# Fitting a nanobody to the helical face of a HEPN domain protein

The site on this HEPN domain-containing protein, from an unclassified Caballeronia, posed a mixed chemical problem. Two helical stretches presented small, nonpolar alanines among long glutamate, glutamine, lysine and arginine side chains. A binder had to cover the nonpolar surface while leaving the polar groups either partnered or exposed to water.

Target sequence: MSSTAQEWVECAAALMRHATTEPQYRTVCSRAYYGAFHAANEFHRRLPAPGTVGRASGRHDQLIQQLCNPMIRPNDAKHALSKAIGLDLITLRNARVRADYHPSENVNHDVAEQSTQLAAKVIRKTT

Starting nanobody: DVQLQASGGGSVQAGGSLRLSCVASQNLFDFFSMGWYRQVPGSQRERVALILMGLEFLAGSVEGRFTISRDNAKNSIYLQMNNLKPEDSAVYYCRAGLNGTYWGQGTQVTVSS

A model of the two together, with the target as the first chain:
């Protein structure tokens, strides 16, 4: 299913190209996050040990917590990479939460474009 | 309708080089991604190299040996393959992403030891 994450980001980019309305920008943010989430989840599953969940509940928050708190050797290149992916997911989730749950907050062209670009960077890091 | 034409495959001894080319039927700026995948019989296609939203990606197994590039004037992308190994032998496919996925015909790369 590795192509599924890339395909979600491609769909976000396709919508972004022709987007002119705020609902379209909100949709872009949601699809970009979904693609990045799946890529990050696949990356985490490949680690020798899962990161710590802490007090996080819910699938999305648990993955972000685990990525930010890897339980692999600190000198492993994937240790720093896991934390970087976790931070990227936080940024993407915040944009998606605004887009999905805060109709009175503005979600403009720049937010949607930044989300799409950051999601592509997550795909790159998880490759 | 998007058409992709891949070429440049062939046989080479280990340590050799090949350059694959993929010509698109339309402007490369129309695509959000373009890349190269390869397939050994009995396995799924694997991503070798990708340009996604302007970012270049290489599979870990080919990093340092392969380079992806593009020539917008010729509507073409390229895969420069250096220091080829027998495990690089596969059918190589060009792929483009737009509103869907488009594949070129495969081109065989065979690396003999």

All structures and binding outcomes came from prediction, and none was measured. Residues were numbered sequentially along each chain, without an antibody numbering scheme.

In the starting nanobody, CDR1 lay against target E10, A13, A14 and R17, while CDR2 covered target A120, K121, I123, R124 and T127. Framework residues Y37 and R47 hydrogen-bonded to target Q6, and R95 in CDR3 formed a salt bridge with target E10. This was the first working design, and each mutant was built on and compared with the working design of the moment.

## L55F + R95P

This mutant was a much poorer predicted binder. In CDR2, L55 had rested on target A120, K121 and R124, and R95 had paired with target E10. No reliable binding pose remained. Either the bulkier ring or proline's lack of charge and constrained backbone could have been responsible.

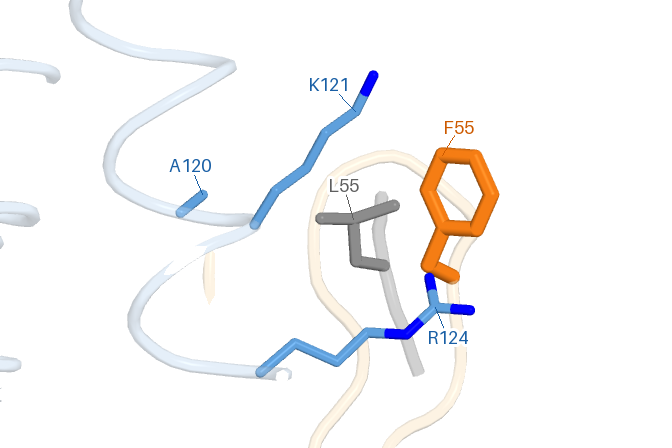
L55F is overlaid on the earlier pose beside target A120, K121 and R124, with the old side chain gray, the new one orange and target residues blue. Each close-up shows one of several predicted models, with close polar atoms joined by dashes; the text goes by what most predictions agree on, which may be fewer bonds.

## L52R

Predicted affinity was far lower. L52 in CDR2 had covered target A120 and I123, and the arginine mutant could not be placed with confidence. A long, charged side chain was probably hard to accommodate on this nonpolar patch.

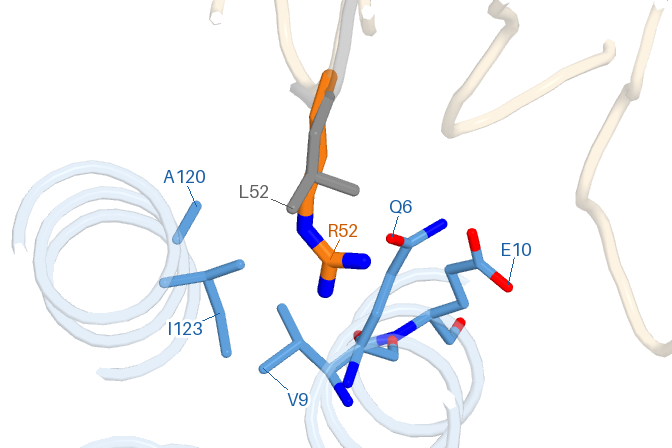
L52R is overlaid on the earlier pose among target Q6, V9, E10, A120 and I123.

## L55Y + R95N

The pair was predicted to diminish binding sharply. It replaced the leucine lying on target A120, K121 and R124 and removed the charge facing target E10. Without a dependable pose, the two effects could not be untangled.

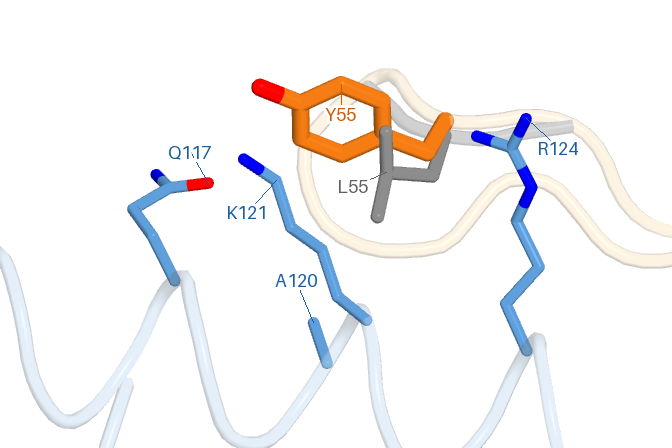
L55Y is overlaid on the earlier pose near target Q117, A120, K121 and R124.

## L55V + F57I

This mutant was predicted to bind better and became the working design. Both smaller CDR2 residues kept their predecessors' partners: V55 met target A120, K121 and R124, and I57 met target I123, R124 and T127.

Neighboring contacts shifted. Binder F32 replaced S33 in packing against target E10, L52 moved from target I123 to V9, and M53 from target A120 to Q117. Compact, branched side chains may have let the loop settle more comfortably, though neither mutation was tested alone.

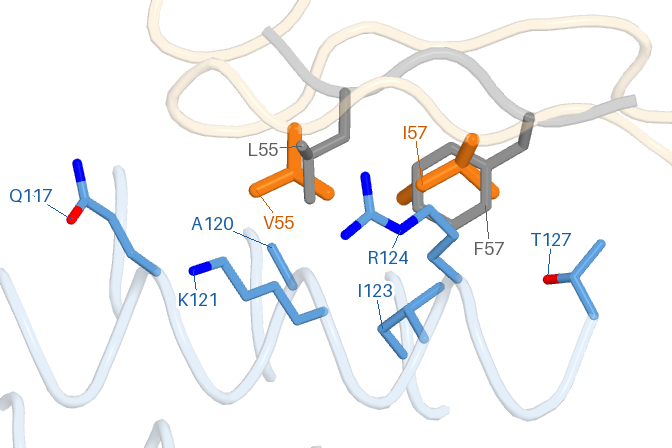
L55V and F57I are shown with target Q117, A120, K121, I123, R124 and T127.

## D30S

Predicted affinity was essentially unchanged, and D30 stayed. This CDR1 residue had hydrogen-bonded to target R17 through its backbone, whereas serine only grazed that arginine. The contact apparently contributed little.

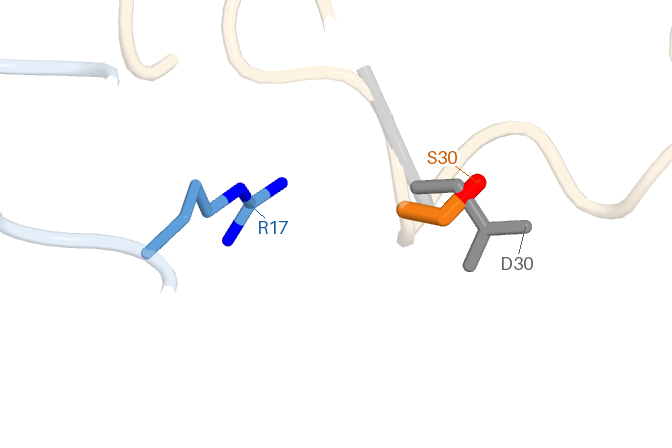
D30S is shown beside target R17.

## R95I

The mutant was expected to be a much weaker binder. Isoleucine could not replace the salt bridge to target E10, and no convincing pose emerged. As a lone mutation, it showed that R95 mattered in itself, most likely through its positive charge.

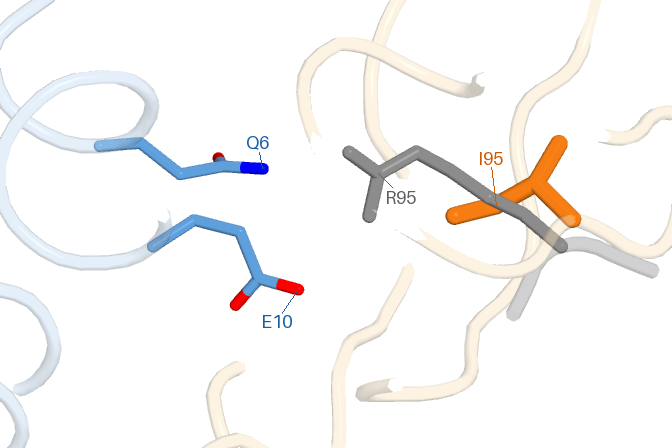
R95I is shown with target Q6 and E10.

## I57T + L58G

Together these gave a far poorer predicted binder. In CDR2, I57 had covered target I123, R124 and T127, while L58 had merely brushed T127. The mutant's placement was uncertain. Threonine offered less nonpolar surface and glycine more backbone freedom, and either might have unsettled the loop.

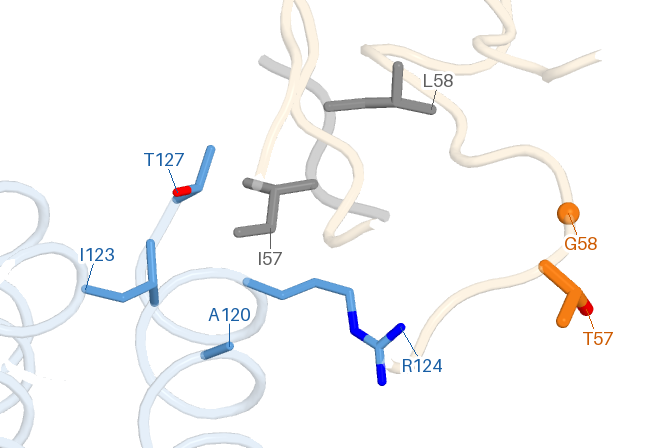
I57T and L58G are overlaid on the earlier pose near target A120, I123, R124 and T127.

## V55Y + A59Q

This mutant was predicted to bind much worse. Y55 still reached target A120, K121 and R124, while Q59 lost alanine's marginal contact with target T127. The packing recently gained by binder F32, L52 and M53 disappeared, and the latter two returned to target I123 and A120, respectively. An aromatic ring at 55 may have changed how the loop sat, although every such ring was tested alongside another mutation.

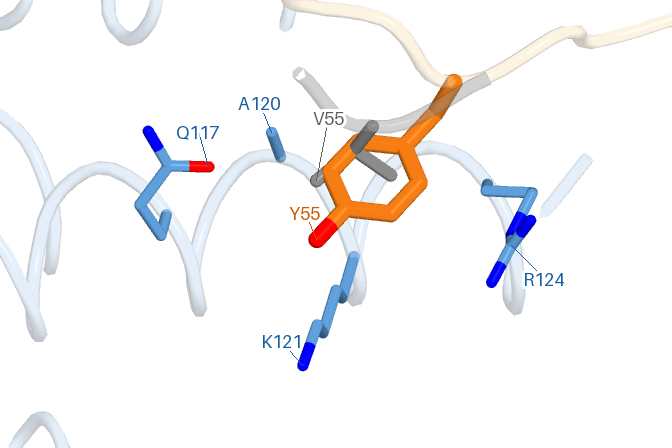
V55Y is shown against target Q117, A120, K121 and R124.

## M53L + G97F

These mutations were predicted to boost binding greatly, and both entered the working design. In CDR2, M53 had touched target A13, T116 and Q117. Leucine kept the first two, added target A120 and made a backbone hydrogen bond with Q117.

In CDR3, G97 had lacked a lasting contact, but phenylalanine lay against target E10. Binder S33 also regained its packing on E10 as F32 lost it. Leucine plausibly fitted well between the helices while the new ring covered the glutamate's carbon chain, but their shares of the gain were not separated.

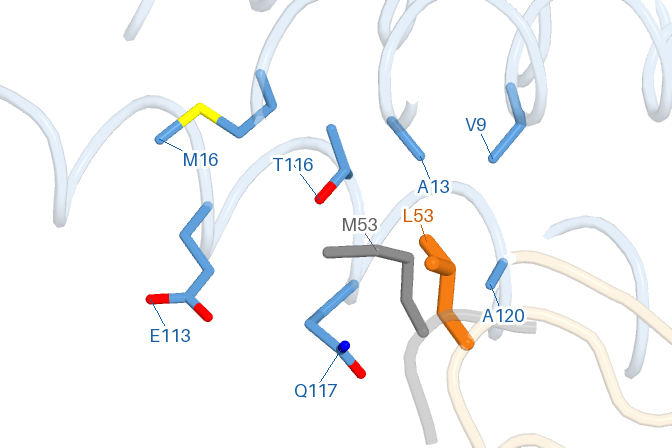
M53L is shown among target residues including A13, T116, Q117 and A120.

## L53M + R95N

Predicted affinity was lower. Back at position 53, methionine held target A13 and T116 but lost A120 and the bond to Q117. N95 made no stable contact in place of the bridge to target E10. The penalty was milder than in earlier mutants lacking R95, perhaps because F97 now supported that region.

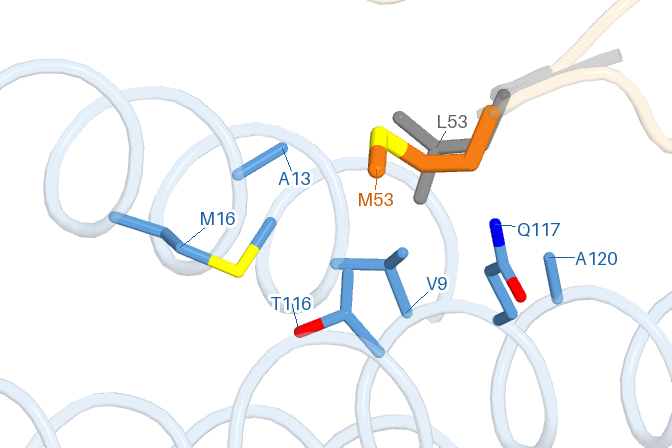
L53M is shown with target V9, A13, M16, T116, Q117 and A120.

## L53H + A59H

A much weaker binder was expected from this pair. H53 contacted target A13, M16, T116 and Q117 and hydrogen-bonded to E113, but gave up A120 and the backbone bond to Q117. H59, like alanine, hardly reached target T127. Elsewhere, binder F31 gained a backbone bond to target R17, and L52 reached target E10. The cost of burying a polar ring at 53 may have outweighed these additions.

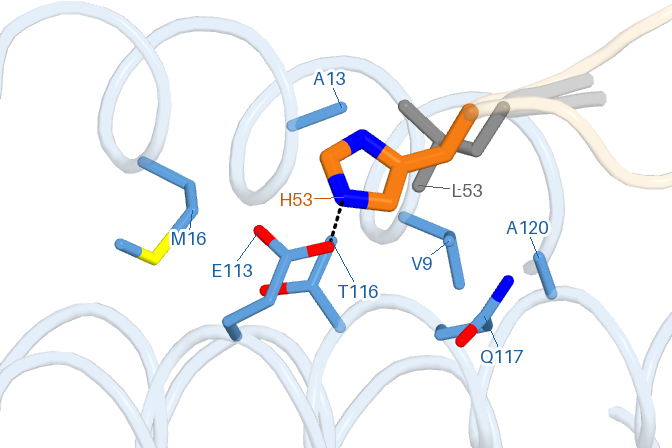
L53H is shown among target residues including A13, M16, E113, T116 and Q117.

## S33F

This substitution was predicted to diminish binding severely. In CDR1, S33 had both packed against and hydrogen-bonded to target E10. Phenylalanine lost those interactions and leaned on target A13 instead, suggesting that the position suited a small hydrogen-bonding side chain.

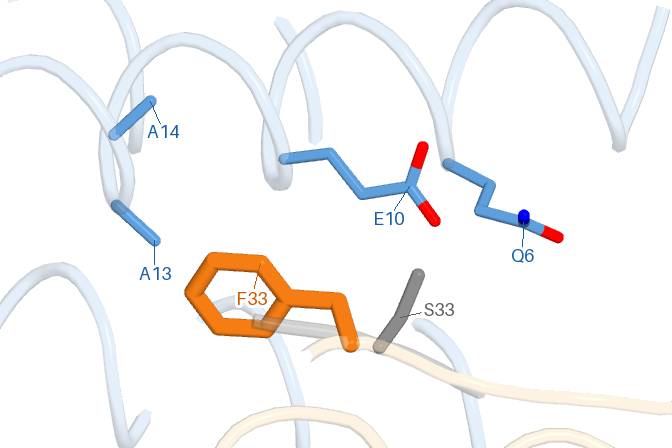
S33F is shown near target Q6, E10, A13 and A14.

## D30W + F32Y

The mutant was a much poorer predicted binder. In CDR1, W30 kept the backbone bond to target R17 and added packing there. Y32 retained phenylalanine's contacts with target A13, A14 and R17 and added a hydrogen bond to R17. These contacts did not explain the decline.

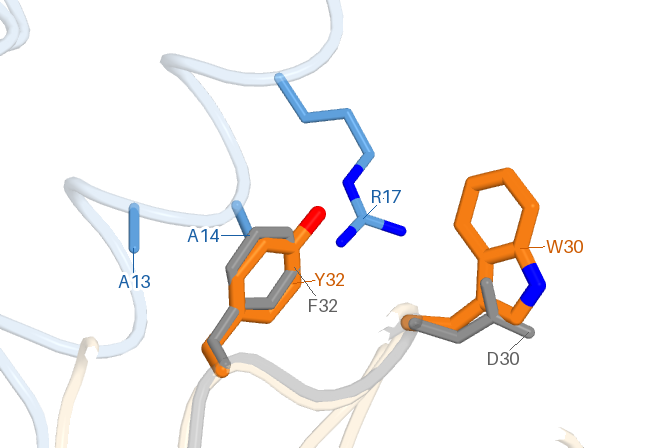
D30W and F32Y are shown with target A13, A14 and R17.

## I57D + L98E

With two new acidic residues, predicted affinity was far lower. In CDR3, L98 had only skimmed target A14 and R17, whereas E98 formed a salt bridge with R17. D57 stayed against target R124 and hydrogen-bonded to T127, but left I123. Binder R47 also lost its bond to target T127, and V55 lost target A120 and K121. The new polar contacts apparently could not repay the lost nonpolar packing.

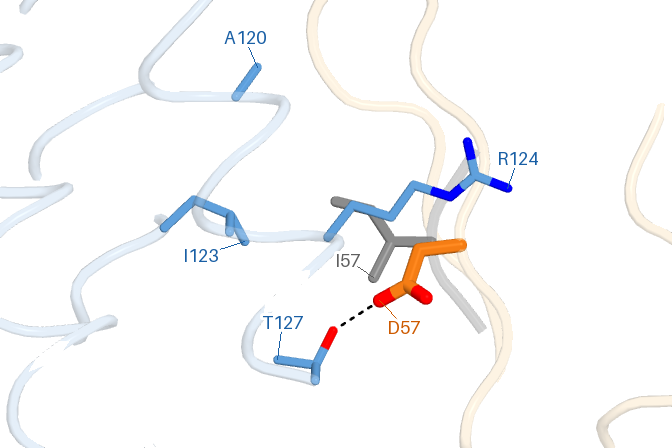
I57D is shown beside target A120, I123, R124 and T127.

## F32V

This mutant was expected to be a stronger binder and became the working design. F32 had lain on target A13, A14 and R17; valine kept both alanines and exchanged R17 for E10. Binder L52 moved from target V9 to I123, L53 added packing on target Q117, and F97 reached target C11. A smaller CDR1 side chain may have allowed a closer fit across the site.

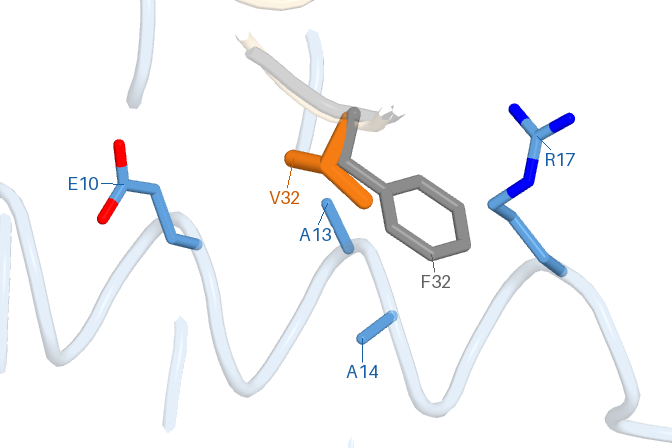
F32V is shown with target E10, A13, A14 and R17.

## F29L + R95K

The mutant was predicted to bind about equally well, so the working design was retained. L29 in CDR1 preserved the hydrogen bond to target R17, consistent with its being a backbone interaction. K95 preserved the salt bridge to target E10, suggesting that either positive side chain could serve.

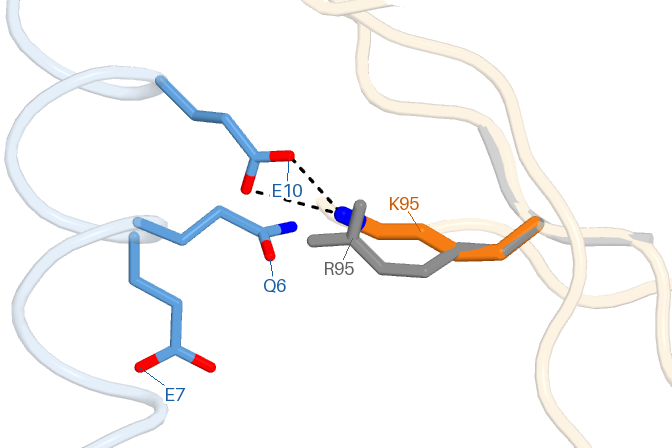
R95K is shown near target Q6, E7 and E10.

## The final design

The best design carried F32V + M53L + L55V + F57I + G97F. It was a far better predicted binder than the starting nanobody, and its interface was modelled with confidence.

Final sequence: DVQLQASGGGSVQAGGSLRLSCVASQNLFDFVSMGWYRQVPGSQRERVALILLGVEILAGSVEGRFTISRDNAKNSIYLQMNNLKPEDSAVYYCRAFLNGTYWGQGTQVTVSS

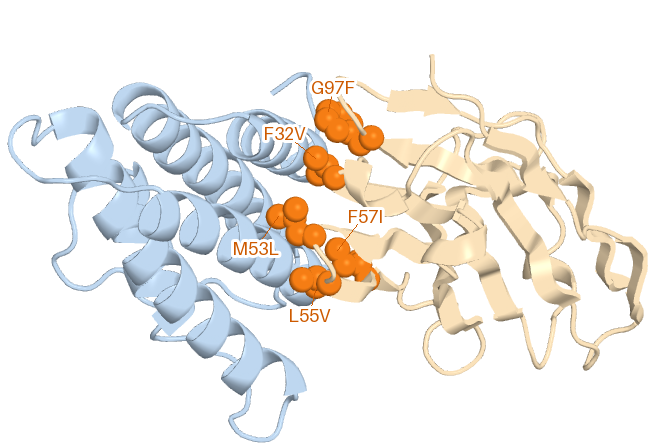
The final complex is shown with the target pale blue, the binder pale orange and the side chains that differ from the start as orange spheres.

## What the predictions favored for this target

Around target E10, the predictions favored a positive charge at binder position 95 and a small hydrogen-bonding serine at 33, with phenylalanine at 97 adding cover. Binder Y37 and R47 supplied hydrogen bonds to target Q6, and L50 packed against it, but these three were never varied.

Across the nonpolar surface, they favored compact aliphatic side chains: valine at binder positions 32 and 55, leucine at 52 and 53, and isoleucine at 57. The evidence for 53, 55, 57 and 97 came from paired mutations and was therefore less direct. Positions 29 and 30 tolerated the smaller residues tried.

The changes to avoid were removing the charge at 95, adding one at 52 and placing a large ring at 33, and probably also polar residues at 53 or 57 and aromatics at 55. Several mutants gained hydrogen bonds or a salt bridge yet were predicted to bind much worse, so close nonpolar packing and a well-partnered target E10 appeared to matter more than extra polar contacts.